# Fitting a minibinder's sheet to ThiS

The surface covered here belongs to ThiS, a thiamine biosynthesis protein from Aquabacterium. It combines small side chains and aromatic rings with exposed backbone groups that can form hydrogen bonds. A 78-residue minibinder lays four strands across it.

Target sequence: MPASAGGRHPFTRQDHVMSHSDELTIHTDRGPLTLRAGSTLADAVDLVLAGTDRDPASVATAVNGGFVPRDARARHVLADGDAVLCFSPITGG

Starting binder: SLPNVLFIIKDENGNITMIPVPPSRAEAVIRKLKNLSERQKQRIRRAVRKKPEGQNVVVWISKDTVEIEYLPIPKGSQ

Predicted complex (target, then binder):
């Protein structure tokens, strides 16, 4: 059966307001970065390195001072306030 | 030659130091790692020795723990 027709009045605009709790802010060596809730370390690394010549596969990463291996980034869900650092080997400048 | 061994060392105060060295200089760094056992130092030596062609070895050291990862060398470097 079809869903009930509960729409004599649409809910007020408050029902459609997207709260700031659907976003999180992380702290990176390039400053704060706003992400959607549920974003992963892999997502953050892609954004931090966007527009640079640095390859996400070639950097080491840490969250809150703890090492996170490259193959774990896609399942490492970030929390609001996380500190994310990327480390690159330096070759030739 | 390229500094293909990257030591990332977190001290007891939480400060992080990066030491990139060529593989031939890794032993000098390993000998200065006071909080690691000989087993852990040998693990690092083996990882440096076994480093694949075209990759960097990253050695993450936090107090008495060691994590080791191989990463591709970035494009545009040697």
């Amino acid at each position: 059966m079809p869903a009930s027709a509960g729409g004599r009045h649409p809910f007020t605009r408050q029902d459609h307001v997207m709260s700031h709790s659907d976003e999180l802010t992380i702290h990176t060596d390039r400053g704060p970065l706003t992400l959607r809730a549920g974003s992963t370390l892999a997502d953050a690394v892609d954004l931090v390195l966007a527009g640079t010549d640095r390859d996400p596969a070639s950097v080491a990463t840490a969250v809150n001072g703890g090492f996170v291996p490259r193959d774990a980034r896609a399942r490492h869900v970030l929390a609001d306030g996380d500190a994310v650092l990327c480390f690159s080997p330096i070759t030739g400048g | 030659s390229l500094p293909n061994v990257l030591f990332i060392i977190k001290d007891e105060n939480g400060n992080i130091t990066m030491i990139p060295v060529p593989p031939s200089r890794a032993e000098a760094v390993i000998r200065k790692l006071k909080n690691l056992s000989e087993r852990q130092k040998q693990r690092i030596r083996r990882a440096v020795r076994k480093k694949p062609e075209g990759q960097n070895v990253v050695v993450w050291i936090s107090k008495d723990t060691v994590e080791i990862e191989y990463l591709p060398i970035p494009k545009g470097s040697q």

Every structure and binding outcome below is computed, and none has been measured. Each mutant is built from the working design, the best sequence so far, and compared with it. Substitutions always refer to the binder.

## Strand 4 and the face of the sheet

The first mutant is Glu67Leu + Leu71Trp, both on strand 4. Binder Glu67 rests against target Phe67, while Leu71 lies over target Ser58, Val59 and Ala60. The pair is predicted to weaken binding greatly, leaving no reliable bound arrangement. Tryptophan may be too bulky here, although the loss of the glutamate could also be responsible.

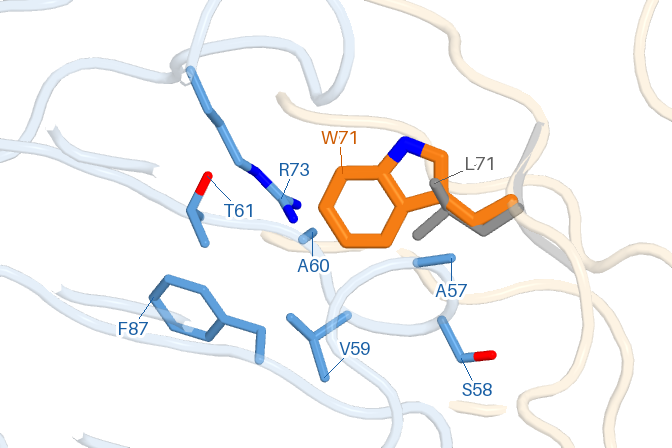
Leu71Trp, overlaid on the earlier pose near target Ser58, Val59 and Ala60, with the old side chain gray, the new one orange and target residues blue. In every panel, a dashed line is a polar contact in that particular model; the text goes by what most predictions agree on, which may be fewer bonds.

Pro3Leu + Leu71Lys replaces a loop proline touching target Ile90 and the same leucine over target Ser58 to Ala60. This mutant comes out far behind in the prediction, and its placement is uncertain. Lysine might be costly to bury in the leucine's place, but its effect cannot be separated from that of losing the proline.

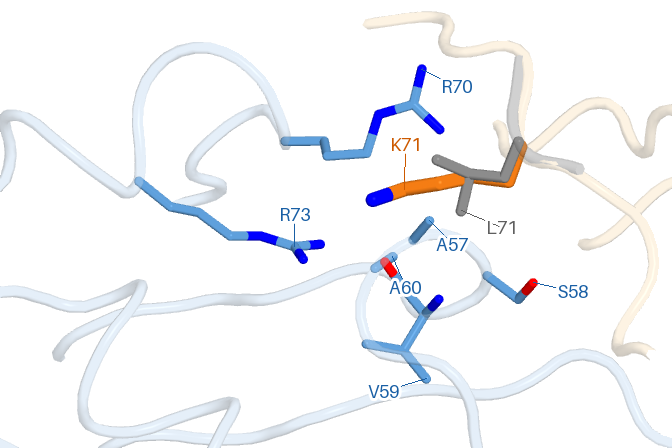
Leu71Lys, overlaid on the earlier pose beside target Ser58, Val59, Ala60 and Arg70.

Trp60Tyr alters a strand 3 residue that contacts target Ala62, Phe67 and Phe87. The predicted effect is negative. Tyrosine keeps those partners and adds a hydrogen bond to the backbone of target Gly65. Target Arg70 also gains a salt bridge with binder Glu69 and a backbone hydrogen bond with binder Tyr70. Tryptophan's broader ring probably fills the space between the phenylalanines better, outweighing these polar gains.

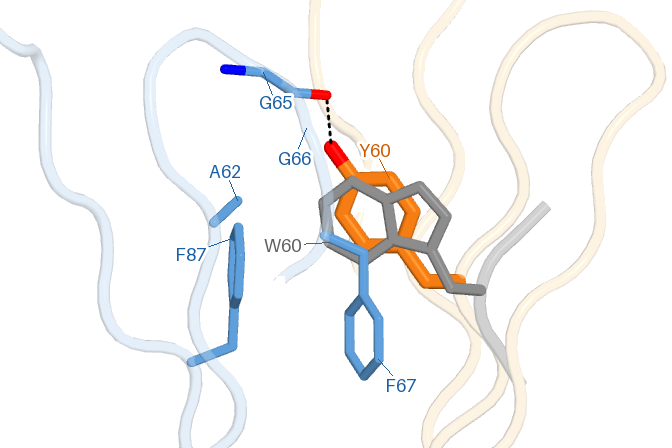
Trp60Tyr among target Ala62, Gly65, Phe67 and Phe87.

On strand 2, Met18Pro changes another neighbor of target Phe87. It is predicted to strengthen binding and becomes the working design. Proline touches the same phenylalanine, so the contacts do not explain the gain. One possibility is that its rigid ring gives up less motion on binding than a flexible methionine.

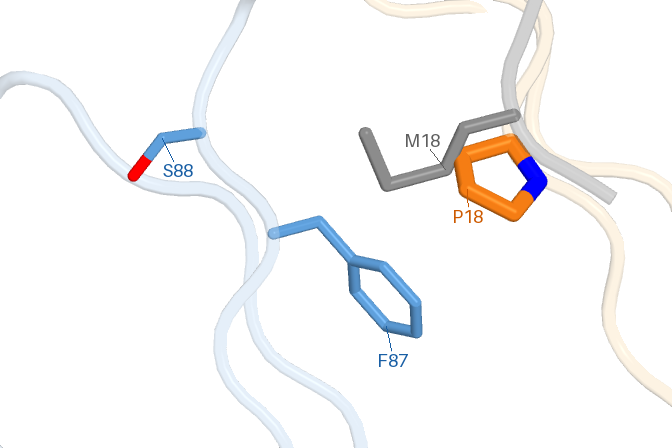
Met18Pro beside target Phe87 and Ser88.

## The strand 4 edge facing target Arg70

Glu69Leu replaces a glutamate that lies against target Phe67 and Pro69 and hydrogen-bonds to the backbone of target Arg70. The modelled interface deteriorates sharply, with no dependable docking position. Leucine offers nonpolar surface but no side-chain hydrogen bond, which suggests that the polar tip matters.

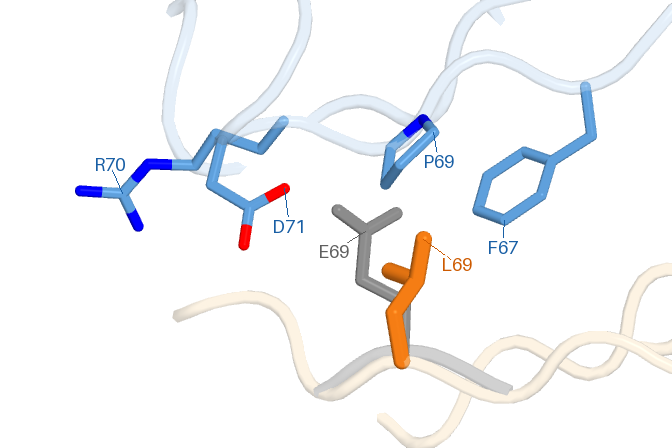
Glu69Leu, superposed on the earlier pose by target Phe67, Pro69 and Arg70.

Glu69Asp shortens that same side chain, the partner of target Arg70's backbone, by one carbon. It scores far below the working design, and the complex again cannot be placed with confidence. Charge alone is evidently insufficient. Glutamate's length may let it both cross target Phe67 and Pro69 and reach the backbone.

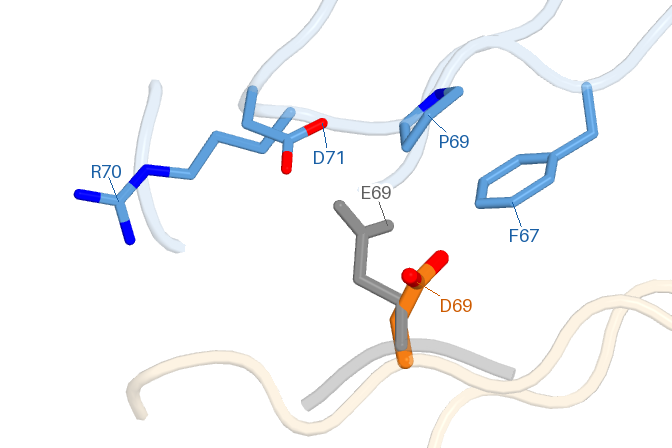
Glu69Asp, superposed on the earlier pose by target Phe67, Pro69 and Arg70.

In Glu67Gln + Pro72Tyr, the glutamate on target Phe67 changes along with a proline that touches target Ala57 and forms a backbone hydrogen bond with target Ser58. Predicted binding is much weaker, and no clear pose emerges. The proline may hold the strand's end in shape for that bond, though the glutamine could share the blame.

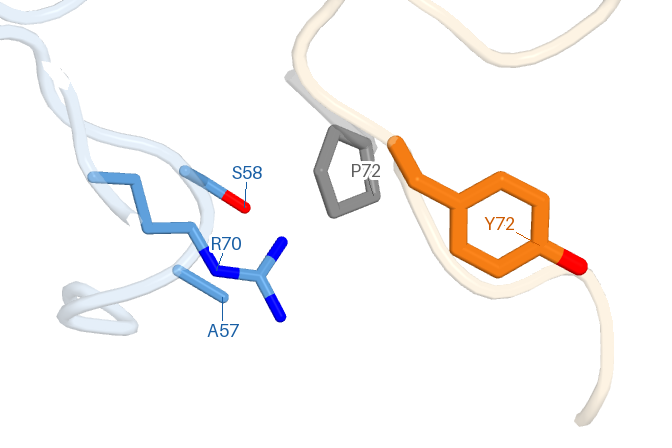
Pro72Tyr, set on the earlier pose near target Ala57, Ser58 and Arg70.

Glu67Lys + Glu69Asp alters both glutamates that lie against target Phe67. The predicted effect is strongly negative, with no trustworthy bound structure. Aspartate at 69 does this by itself, so the mutant says little about lysine at 67.

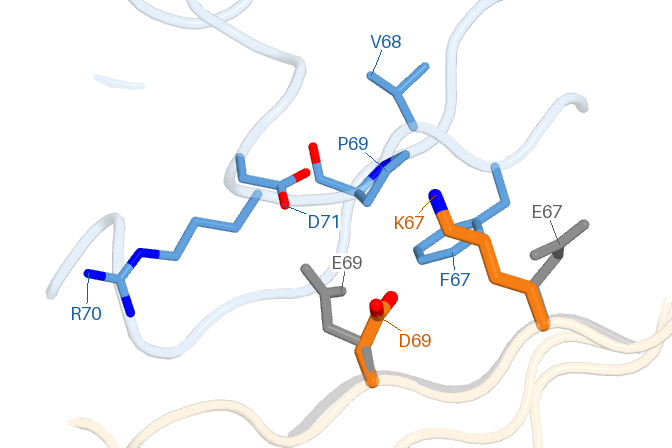
Glu67Lys + Glu69Asp, set on the earlier pose near target Phe67, Pro69 and Arg70.

Leu71Glu + Pro72Leu changes adjacent residues. In the working design, Leu71 touches target Ser58, Val59, Ala60 and Arg70, while Pro72 meets target Ala57 and Ser58. The mutant comes out behind in the prediction. Glu71 keeps target Ser58 and Val59 and reaches Pro89, but leaves Ala60 and Arg70. Leu72 only grazes the target, without the backbone hydrogen bond, and binder Pro20 loses a contact with target Ile90. Binder Glu69 and Tyr70 gain the same polar links to target Arg70 seen with Tyr60, which apparently cannot offset the looser fit.

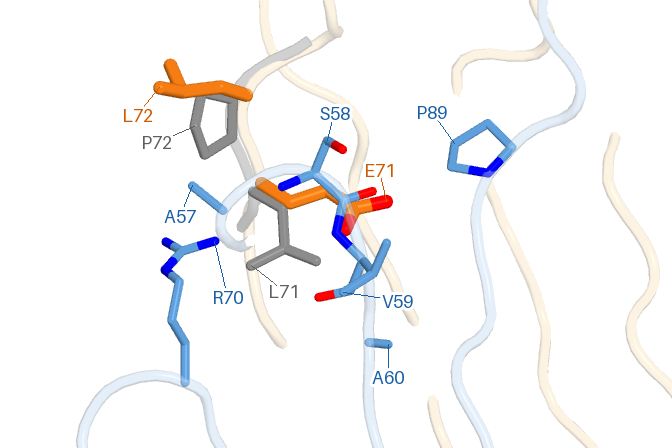
Leu71Glu + Pro72Leu with target Ala57, Ser58, Val59, Ala60, Arg70 and Pro89.

## The helices and the strands across the patch

Ala28Val + Gln55Glu changes positions in helix 1 and strand 3, neither in steady contact with ThiS. The prediction is essentially unchanged, so the working design stays. The new residues also remain clear of the target, and binder Pro20 slips off target Ile90 at no evident cost.

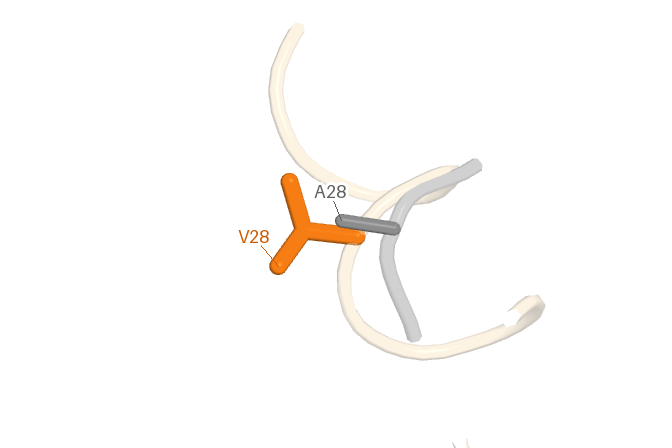
Ala28Val, with no target residue close enough to be drawn.

Val48Ile + Glu67Arg pairs a helix 2 position that has no lasting target contact with the glutamate on target Phe67. The mutant scores far below the working design and lacks a convincing pose. Reversing a charge at the interface is the more obvious suspect, particularly with target Arg70 in the region, but isoleucine could also disturb the binder's fold.

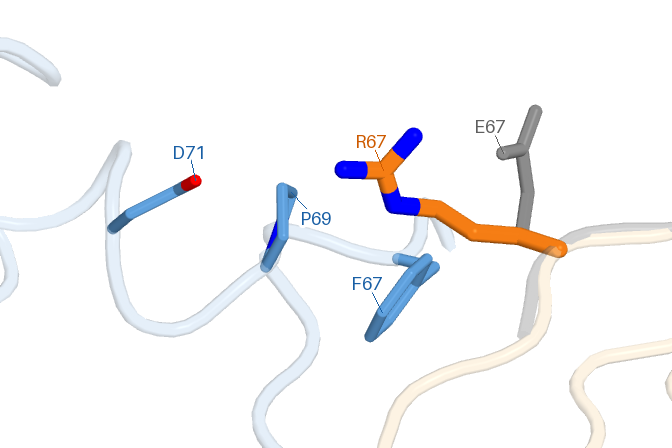
Glu67Arg, placed on the earlier pose near target Phe67, Pro69 and Asp71.

Lys10Ser + Ile16Leu involves strands 1 and 2. Lys10 hydrogen-bonds to the backbone of target Gly65, and Ile16 touches target Gly65 and Phe87. Together the substitutions are predicted to weaken binding. Leu16 retains both partners and binder Trp60 picks up target Ala60 and Thr61, but Ser10 hardly reaches the glycine. The lost hydrogen bond is a plausible cause, although leucine's different shape may contribute.

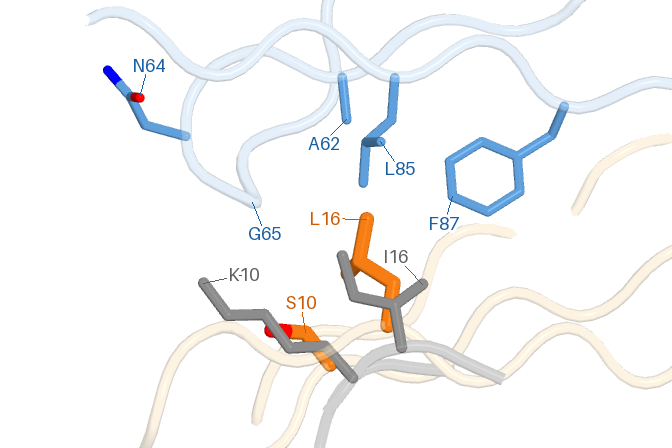
Lys10Ser + Ile16Leu around target Asn64, Gly65, Leu85 and Phe87.

Val58Met + Glu69Trp enlarges both a strand 3 valine on target Ala60 and the glutamate bonded to target Arg70's backbone. The modelled interface deteriorates severely, leaving the binder's position unresolved. Like leucine and aspartate, tryptophan probably cannot reproduce glutamate's polar reach. Methionine's own effect remains unknown.

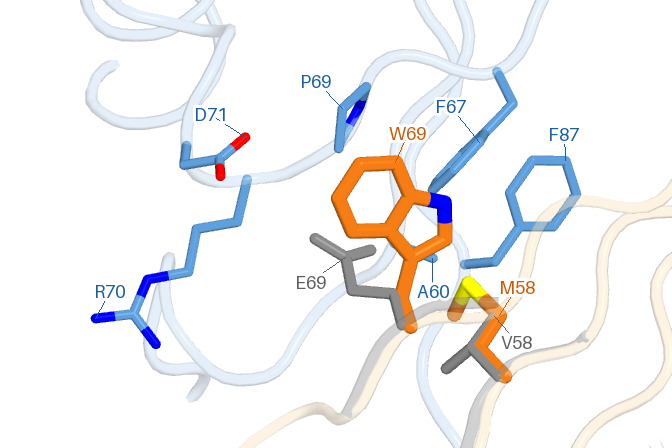
Val58Met + Glu69Trp, placed on the earlier pose near target Ala60, Phe67, Pro69 and Arg70.

Leu71Ile moves the branch point of the side chain covering target Ser58, Val59, Ala60 and Arg70. It comes out behind in the prediction. Isoleucine keeps only Ser58 and Val59, although binder Glu69 and Tyr70 again gain their links to target Arg70. Since the isomers are equally large and similarly nonpolar, leucine's shape seems to be what suits this spot.

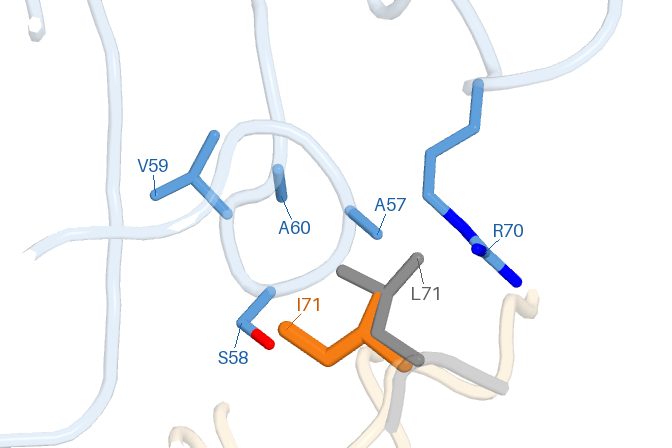
Leu71Ile beside target Ser58, Val59, Ala60 and Arg70.

Ile8Met replaces a strand 1 residue pressed against target Phe87. The predicted effect is large and negative, and no credible pose remains. Isoleucine branches close to the backbone, which suits a strand and presents a compact surface. The longer, more flexible methionine may do neither job as well.

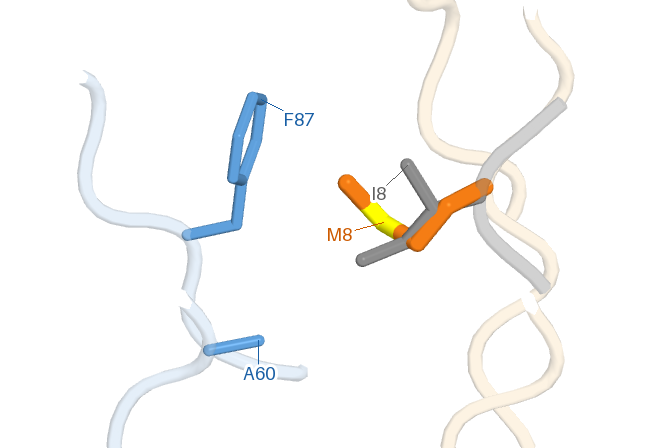
Ile8Met near target Ala60 and Phe87.

## The tail and the surface around target Ser58 and Pro89

Pro74Ala + Ser77Gln lies in the loop following strand 4. Pro74 touches target Ser58, whereas Ser77 has no steady partner. The modelled interface improves, and both substitutions join the working design. Ala74 makes only glancing contact with the serine, while Gln77 now rests on target Pro89. Glutamine's reach may help, or removing the proline may let the tail settle differently.

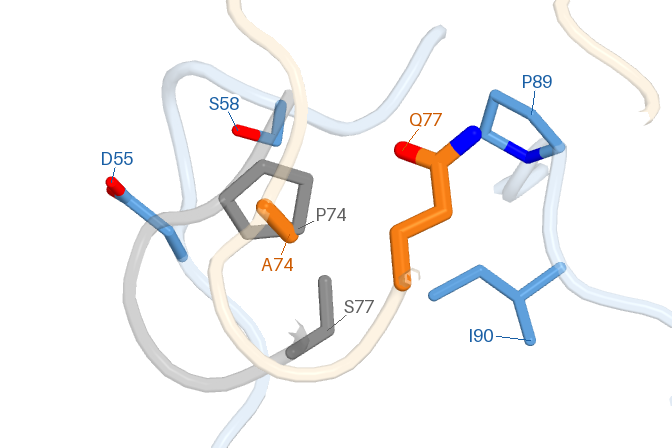
Pro74Ala + Ser77Gln near target Asp55, Ser58, Pro89 and Ile90.

Gly76Leu adds a side chain at a tail position with no regular target contact. Binding is predicted to weaken drastically, and the docking becomes uncertain. No lost contact at this position accounts for that. Glycine can adopt backbone angles unfavorable for leucine, and the tail may need such a bend.

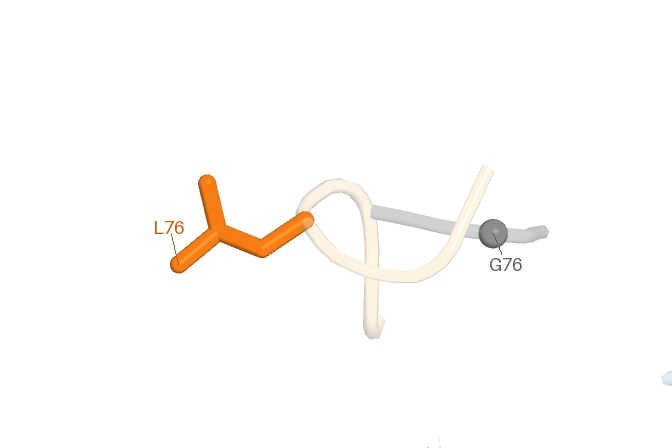
Gly76Leu, overlaid on the earlier pose, with no target residue close enough to be drawn.

Glu67Tyr + Gln77Val replaces the glutamate on target Phe67 and the glutamine on target Pro89. This mutant scores below the working design. Tyr67 touches target Phe67 and Pro69, and binder Pro3 gains target Ile90, but Val77 has no consistent contact. Losing the tail's reach could explain the decline, as could losing the negative charge at 67.

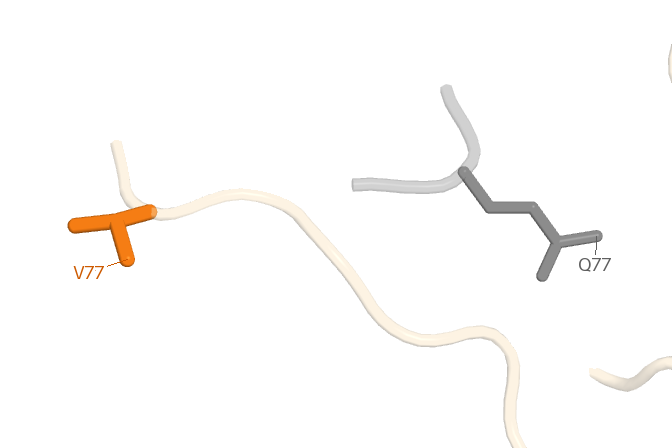
Gln77Val, with the old binder laid onto the new pose and no target residue close enough to be drawn.

Asn56Tyr changes a strand 3 residue that touches target Pro89. The predicted effect is positive, and the mutant becomes the working design. Tyrosine keeps that contact, leans on target Ser58 and hydrogen-bonds to its backbone. Nearby contacts shift: binder Pro20 gains target Pro89 and Trp60 gains target Gly66, while binder Leu6 leaves Pro89 and Leu71 leaves Ser58. A long ring with a polar tip seems well suited to bridging the two target segments.

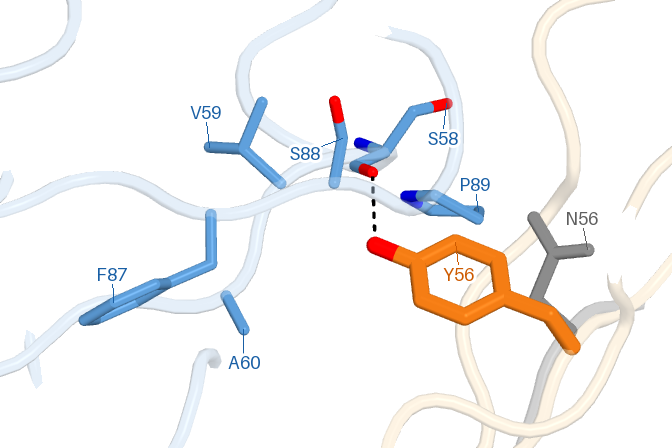
Asn56Tyr among target Ser58, Val59, Ala60, Phe87 and Pro89.

## The whole interface

The best design overall carries Met18Pro + Asn56Tyr + Pro74Ala + Ser77Gln. It comes out far ahead of the starting binder in the prediction, with a confidently modelled interface.

Final binder: SLPNVLFIIKDENGNITPIPVPPSRAEAVIRKLKNLSERQKQRIRRAVRKKPEGQYVVVWISKDTVEIEYLPIAKGQQ

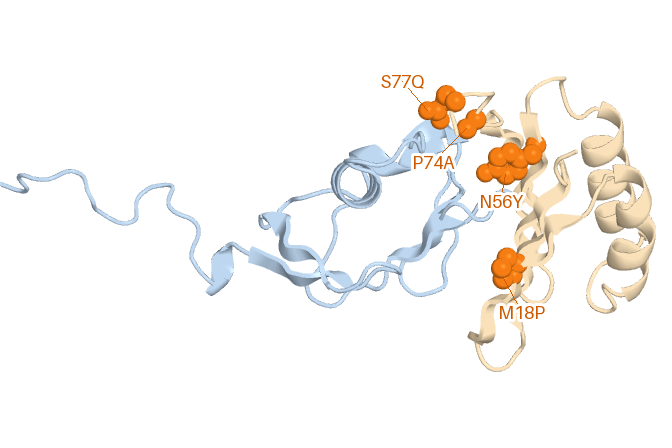
The whole final complex, with the target pale blue, the binder pale orange and side chains that differ from the start shown as orange spheres.

The predictions favor close nonpolar packing around target Phe87, supplied by binder Leu6, Ile8, Ile16, Pro18 and Trp60. Single substitutions support isoleucine over methionine at 8, proline over methionine at 18 and tryptophan over tyrosine at 60. Target Val59 and Ala60 suit a leucine at binder position 71, and the space between target Ser58 and Pro89 suits a tyrosine at 56.

Around this packing, the favored design hydrogen-bonds to the target's backbone: binder Glu69 to Arg70, Lys10 to Gly65, and both Tyr56 and the backbone of Pro72 to Ser58. Position 69 appears to need glutamate's length as well as its polar tip. Lys10, Glu67 and Pro72 seem worth keeping, though each is changed only alongside another residue. In the tail, the predictions favor Gly76 and the pairing of Ala74 with Gln77, even though the glutamine's contact is not evident in the final model.

The predictions argue against shortening Glu69 or making it nonpolar, reshaping Ile8 or Leu71, and putting a bulky residue in place of Gly76. They also caution against trading packing for extra polar links to target Arg70, since each mutant that gains that salt bridge falls behind.